# Designing a minibinder for a bacterial DUF503 domain-containing protein

The starting design is a helical minibinder of 85 residues that rests against the strands and neighbouring loops of a bacterial DUF503 domain-containing protein.

Target: MKYCVGVLRVTLHLPHSHSLKERRSAVSSAKERLKSKFNLSIFEEPTESWQICNLAIACVGESETRVDQALRNSLNELEKDDRLSVLSPSVEYYV

Starting design: DKKLKKIVDLLFKTLAAQFEDHKDEIDEIKEEIKKVAKDPKQQFQMAAELLAFYENEAKGEGGFEKIKEKAKEIIEKAKKEKESQ

Computed backbone of the complex, before any changes:
Amino acid sequence: MKYCVGVLRVTLHLPHSHSLKERRSAVSSAKERLKSKFNLSIFEEPTESWQICNLAIACVGESETRVDQALRNSLNELEKDDRLSVLSPSVEYYV
Amino acid sequence: DKKLKKIVDLLFKTLAAQFEDHKDEIDEIKEEIKKVAKDPKQQFQMAAELLAFYENEAKGEGGFEKIKEKAKEIIEKAKKEKESQ
């Protein structure tokens, strides 16, 4: 069986965050919401700024179409979150 | 091959992030997969299979024990294929 992996990379800007604690809470709730709604996994990359969060959102499946749909739906969920601004989203696929 | 190695590392970092109390055991699984896989494509497919299993079947209670069982299955299958060549 051949698996396709899609990786959606986003930079999240949190303009109202004034501390690591506020940033952590907003990011954590967004990550948990995505994982509860979709079959995917998330890695948060380190950043030096309270106001920036870099996420790698991975989805693995047997169909590139279904992987793409899950990643697209994930991006839409992030864009609905008033605490976040999604910057420079990019997606890459691996087979 | 650098691209495949980078994505395999990301897949395992992502899996480890889901099981923070078991990072050392996940690293052991990664190293065993690296040892058994005949090339970077097989390494990638083995890692992808394990993460797919997580995403679809192992998010709940007892998830890490399920991950260990699945990893053992994946690794043993690869060992048998290597031995029969």

The binder's first helix lies over target Val5, Val7, Phe43 and Tyr94, while its third covers target Tyr3 and Val60. Its Gln18, Glu55 and Lys59 hydrogen-bond to the target's backbone.

All structures here are computed, so every effect on binding is a prediction, not a measurement. Each design is compared with the parent, the best design so far. Residues belong to the binder unless marked as the target's.

## 1. Thr14Leu/Phe44Asp/Lys59Ser

Does Thr14Leu/Phe44Asp/Lys59Ser damage binding to the target?

Prediction: It does; binding suffers greatly.

The variant has no reliable placement on the target. In the parent, Thr14 rests on target residues 41–43, Phe44 covers target Val5, Tyr94 and Val95, and Lys59 reaches backbone carbonyls. Aspartate probably suits that greasy patch poorly, and serine lacks lysine's reach.

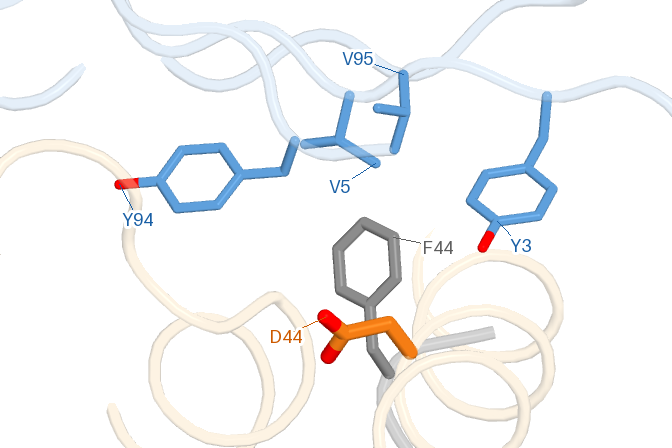
Phe44Asp beside target Tyr3, Val5, Tyr94 and Val95, with the old side chain gray, the new one orange and target residues blue. Throughout, dashed lines are the polar contacts of just the one model drawn; some don't hold up in repeat predictions, and the text doesn't count them.

## 2. Lys3Arg/Thr14Val/Lys59Arg

Would you expect Lys3Arg/Thr14Val/Lys59Arg to help this binder engage the target?

Prediction: Yes, it should help.

Arg3 trades a salt bridge with target Glu92 for a hydrogen bond to target Tyr93's backbone. Val14, a nonpolar counterpart of threonine, exchanges contact with target Ile42 for Ala58. Arg59 keeps the backbone bonds to target Lys35, Phe38 and Leu40 and also leans against that lysine. Any of these may contribute, and this design becomes the parent.

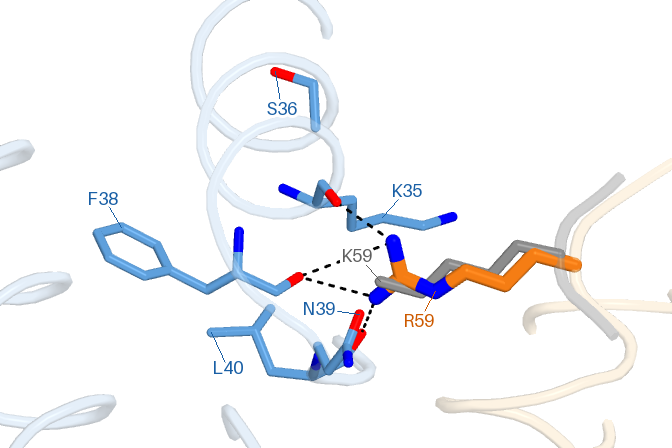
Lys59Arg with target Lys35, Phe38 and Leu40.

## 3. Ala48Asn/Leu51Phe

Does Ala48Asn/Leu51Phe push affinity up or down?

Prediction: Down, sharply.

No dependable complex emerges. The parent's Ala48 and Leu51, in the third helix, sit against target Tyr3 and Val60 respectively. Larger side chains may crowd this close fit.

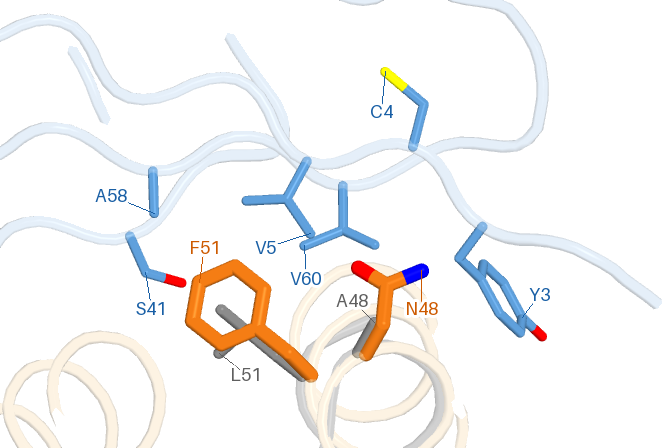
Ala48Asn/Leu51Phe laid onto the parent's pose, near target Tyr3 and Val60.

## 4. Lys13Glu/Glu55Ser/Arg59Met

How does Lys13Glu/Glu55Ser/Arg59Met look for binding?

Prediction: Very poor; binding deteriorates steeply.

Glu13 still touches target Phe43. Ser55, however, loses glutamate's hydrogen bonds to target Ser41 and the Val60 backbone, and Met59 cannot donate arginine's bonds. Losing both polar anchors probably explains much of the drop.

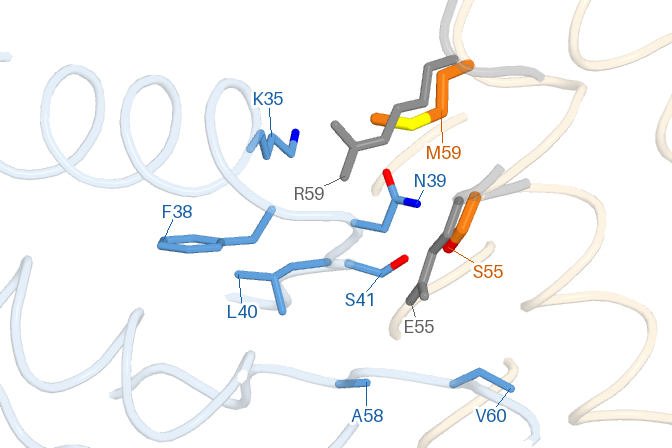
Glu55Ser/Arg59Met with target Lys35, Leu40, Ser41 and Val60.

## 5. Arg3Met/Ala48His/Leu51Met

Does binding get worse or better with Arg3Met/Ala48His/Leu51Met?

Prediction: Much worse, most likely.

The model cannot place this variant with confidence. Methionine cannot reproduce Arg3's bond to target Tyr93, histidine adds bulk against target Tyr3, and Met51 replaces a branched contact on target Val60 with a flexible one. Their separate effects are unknown.

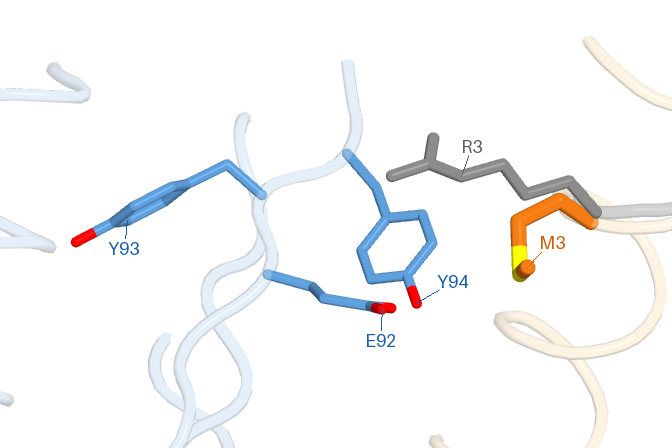
Arg3Met laid onto the parent's pose, beside target Glu92, Tyr93 and Tyr94.

## 6. Gln18Ser/Phe44Trp

Does Gln18Ser/Phe44Trp compromise binding relative to the parent?

Prediction: Yes, severely.

Ser18, in the first helix, loses glutamine's bonds to target Lys35 and the Ile42 backbone. Trp44 covers the same patch as phenylalanine, but Leu11 leaves target Val5 and Gln45 leaves target Tyr3, suggesting that the larger ring displaces its neighbours.

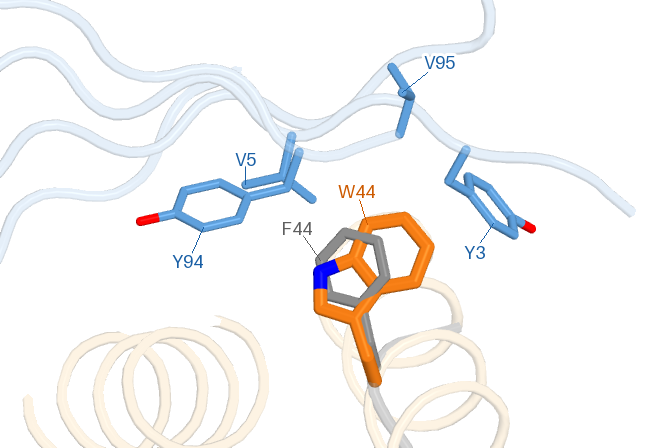
Phe44Trp against target Val5, Tyr94 and Val95.

## 7. Ile7Leu/Leu51Tyr

Is Ile7Leu/Leu51Tyr damaging to binding?

Prediction: It is; binding suffers badly.

The binder's position becomes uncertain. Leu7 reshapes a contact with target Tyr94, while Tyr51 brings a ring where leucine met target Val60. Three replacements of Leu51 have now accompanied large losses, hinting that its shape matters, although none was tested alone.

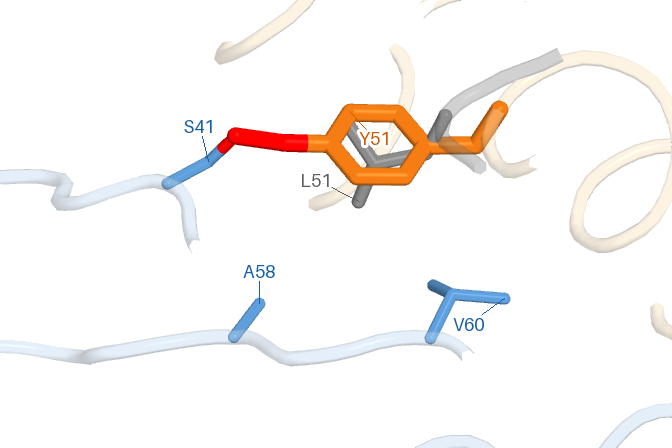
Leu51Tyr near target Ser41, Ala58 and Val60.

## 8. Leu10Thr/Ala48Val/Glu49Ala

Should Leu10Thr/Ala48Val/Glu49Ala help the binder engage the target?

Prediction: No, it should greatly hinder engagement.

Thr10 bonds to target Arg9 but gives up leucine's nonpolar contacts with target Val7 and Ala56. Val48 reaches target Val5 as Leu11 loses it, and both Ala49 and Gln45 let go of target Tyr3. The new contacts seem a poor exchange for the old packing.

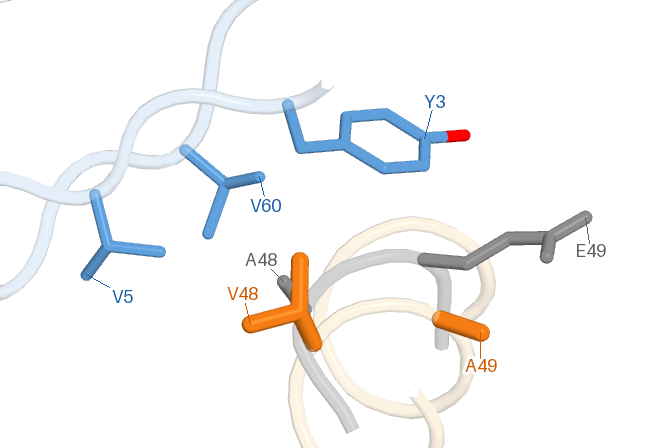
Ala48Val/Glu49Ala with target Tyr3, Val5 and Val60.

## 9. Glu55Ala/Arg59Met

Which way does Glu55Ala/Arg59Met move affinity?

Prediction: Far down.

Ala55 only grazes target Asn39 and Met59 only brushes target Leu40, so both positions lose their hydrogen bonds. Lys41 also approaches the like-charged target Lys2. With Lys13 intact this time, the loss strengthens the case for the polar pair.

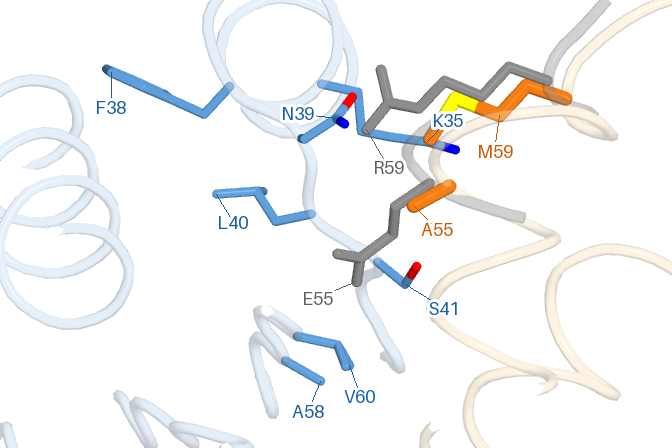
Glu55Ala/Arg59Met with target Asn39, Leu40, Ser41 and Val60.

## 10. Lys13Glu/Asp27Glu/Lys41Tyr

What is the outlook for binding with Lys13Glu/Asp27Glu/Lys41Tyr?

Prediction: Poor; binding falls heavily.

Glu13 retains little of lysine's contact with target Phe43, and Glu55 loses its bond to target Val60. Tyr41 gains contact with target Val95, while position 27, in the second helix, stays off the interface. These changes do not clearly explain so large a loss.

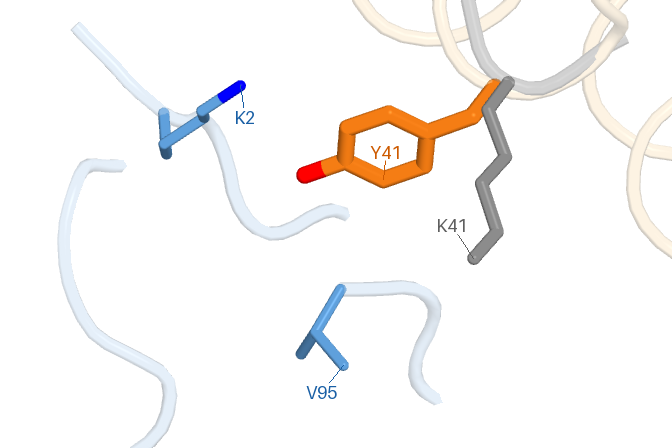
Lys41Tyr near target Lys2 and Val95.

## 11. Leu10Phe/Glu55Thr

Can you tell whether binding gets worse or better with Leu10Phe/Glu55Thr?

Prediction: Most likely neither.

Phe10 meets target Val7 and Ala56, as leucine did. Thr55 touches target Asn39 and Leu40 without glutamate's hydrogen bonds, and Gln18 loses its bond to target Lys35. Better packing may offset these losses. The parent stays.

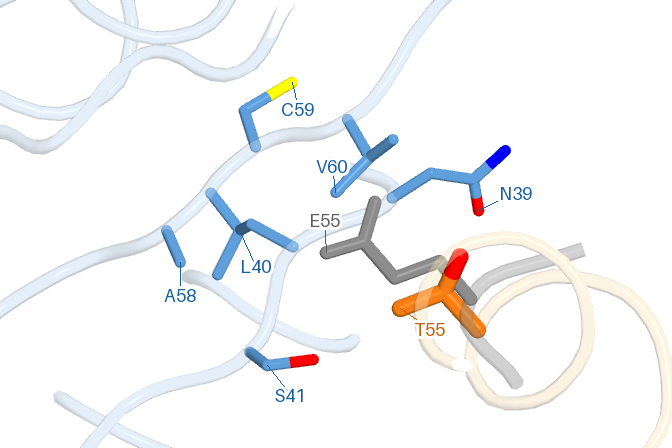
Glu55Thr with target Asn39, Leu40, Ser41 and Val60.

## 12. Gln18Arg/Glu49Lys

Is binding compromised by Gln18Arg/Glu49Lys?

Prediction: Yes, it is weaker.

Arg18 loses both of glutamine's bonds, plausibly because it cannot accept one from target Lys35 and carries the same charge. Lys49 stays against target Tyr3, although Gln45 stops packing there.

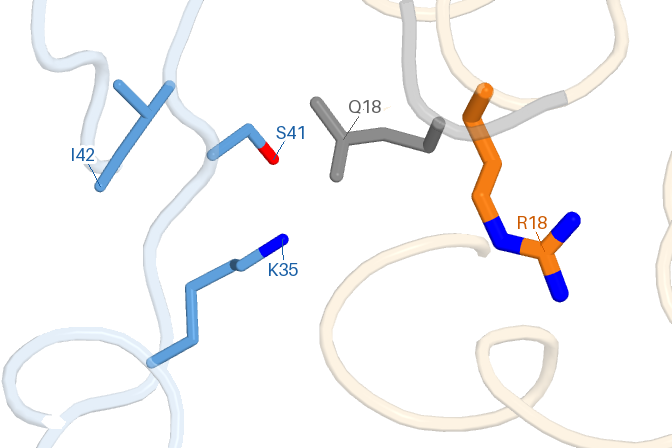
Gln18Arg near target Lys35, Ser41 and Ile42.

## 13. Lys13Leu/Tyr54Gly

Does Lys13Leu/Tyr54Gly harm binding to the target?

Prediction: It does; binding suffers.

Leu13 keeps contact with target Phe43, and Tyr54 only skimmed the target. Yet Gln18 loses both hydrogen bonds and Glu55 loses its bond to target Val60. Glycine may loosen the third helix and disturb these anchors indirectly.

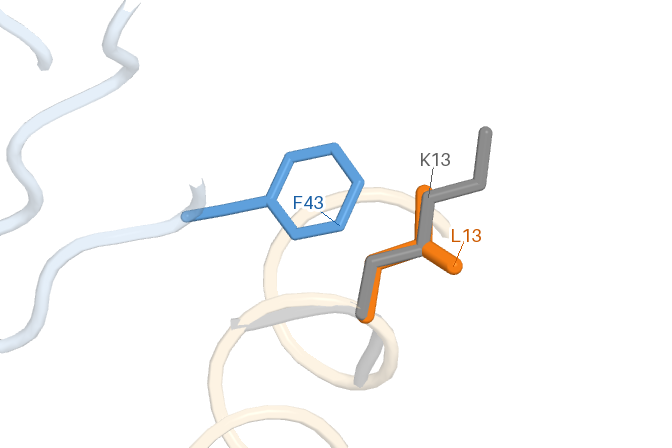
Lys13Leu against target Phe43.

## 14. Val14Leu/Gln18Glu/Glu49Leu

Would you expect Val14Leu/Gln18Glu/Glu49Leu to aid engagement?

Prediction: No, it should hinder it severely.

Glu18 forms a salt bridge with target Lys35 but loses the target Ile42 backbone bond, for which a carboxylate has no donor. The larger Leu14 swaps target Ala58 for Ile42. Leu49 remains on target Tyr3, while Gln45 loses its packing there. The salt bridge apparently cannot compensate.

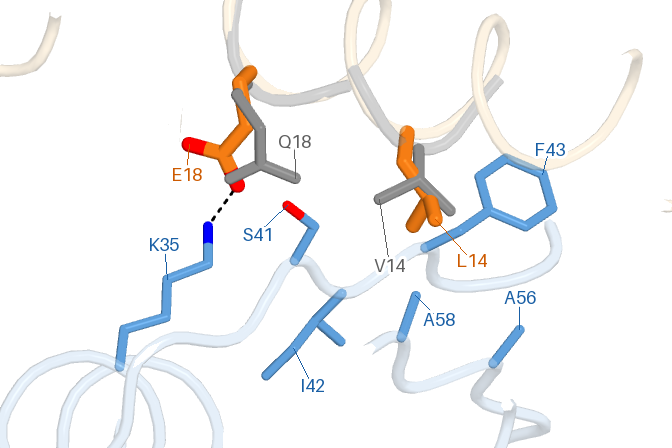
Val14Leu/Gln18Glu with target Lys35, Ile42, Phe43 and Ala58.

## 15. Asp1Ser/Leu10Phe

In your opinion, does Asp1Ser/Leu10Phe push affinity up or down?

Prediction: Up.

Position 1 makes no lasting target contact in either form. Phe10 offers target Val7 and Ala56 a broader nonpolar surface, and Glu55 gains contact with target Cys59. The ring is the likelier cause and may have offset Thr55 in design 11, though it was never tested alone. This design becomes the parent.

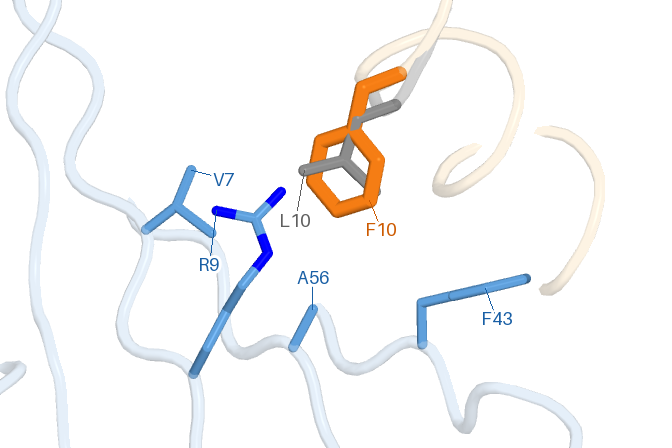
Leu10Phe with target Val7, Phe43 and Ala56.

## 16. Phe10Tyr/Gln45Met

How does binding look with Phe10Tyr/Gln45Met?

Prediction: Poor; it deteriorates greatly.

Tyr10 shifts from target Val7 to Phe43, perhaps to accommodate its hydroxyl. Met45 touches target Lys2 and Tyr3 but cannot make glutamine's bonds to their backbone. Glu55 also loses its packing and backbone bond at target Ser41.

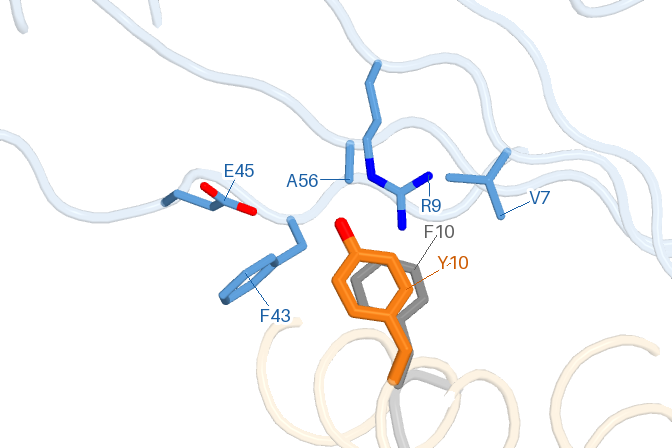
Phe10Tyr with target Val7, Phe43 and Ala56.

## What this target wants from a binder

Design 15 is the best overall, carrying Asp1Ser/Lys3Arg/Leu10Phe/Thr14Val/Lys59Arg, and is predicted to bind better than the starting design.

Final design: SKRLKKIVDFLFKVLAAQFEDHKDEIDEIKEEIKKVAKDPKQQFQMAAELLAFYENEARGEGGFEKIKEKAKEIIEKAKKEKESQ

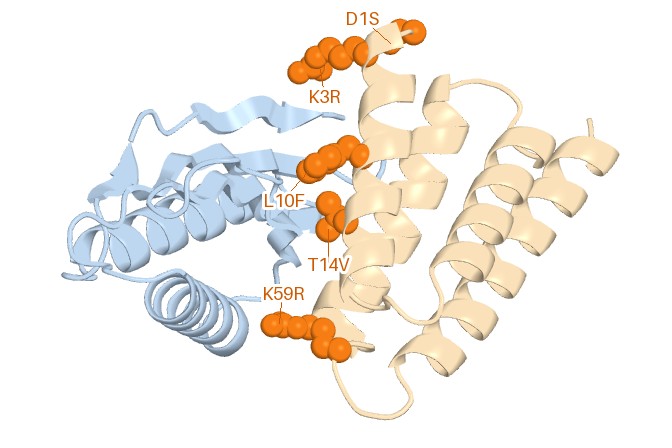
The final complex, with the target pale blue, the binder pale orange and side chains changed from the start as orange spheres.

Because edits came in groups, single-position preferences are inferences. The predictions favor closely fitted nonpolar side chains over the target's strands: Phe10 on target Val7 and Ala56, compact Val14 on target Ser41, Phe44 on target Val5, Tyr94 and Val95, small Ala48 on target Tyr3, and Leu51 on target Val60.

Around this core, they favor polar side chains long enough to bond to the target's backbone: Arg3 to target Tyr93, Gln18 to target Ile42, Gln45 to target Lys2 and Tyr3, Glu55 to target Ser41 and Val60, and Arg59 to target Lys35 and Phe38.

They argue against enlarging positions 44, 48 and 51, putting a hydroxyl at 10 or glycine at 54, replacing Gln18, and removing the hydrogen bonds at 55 and 59 together.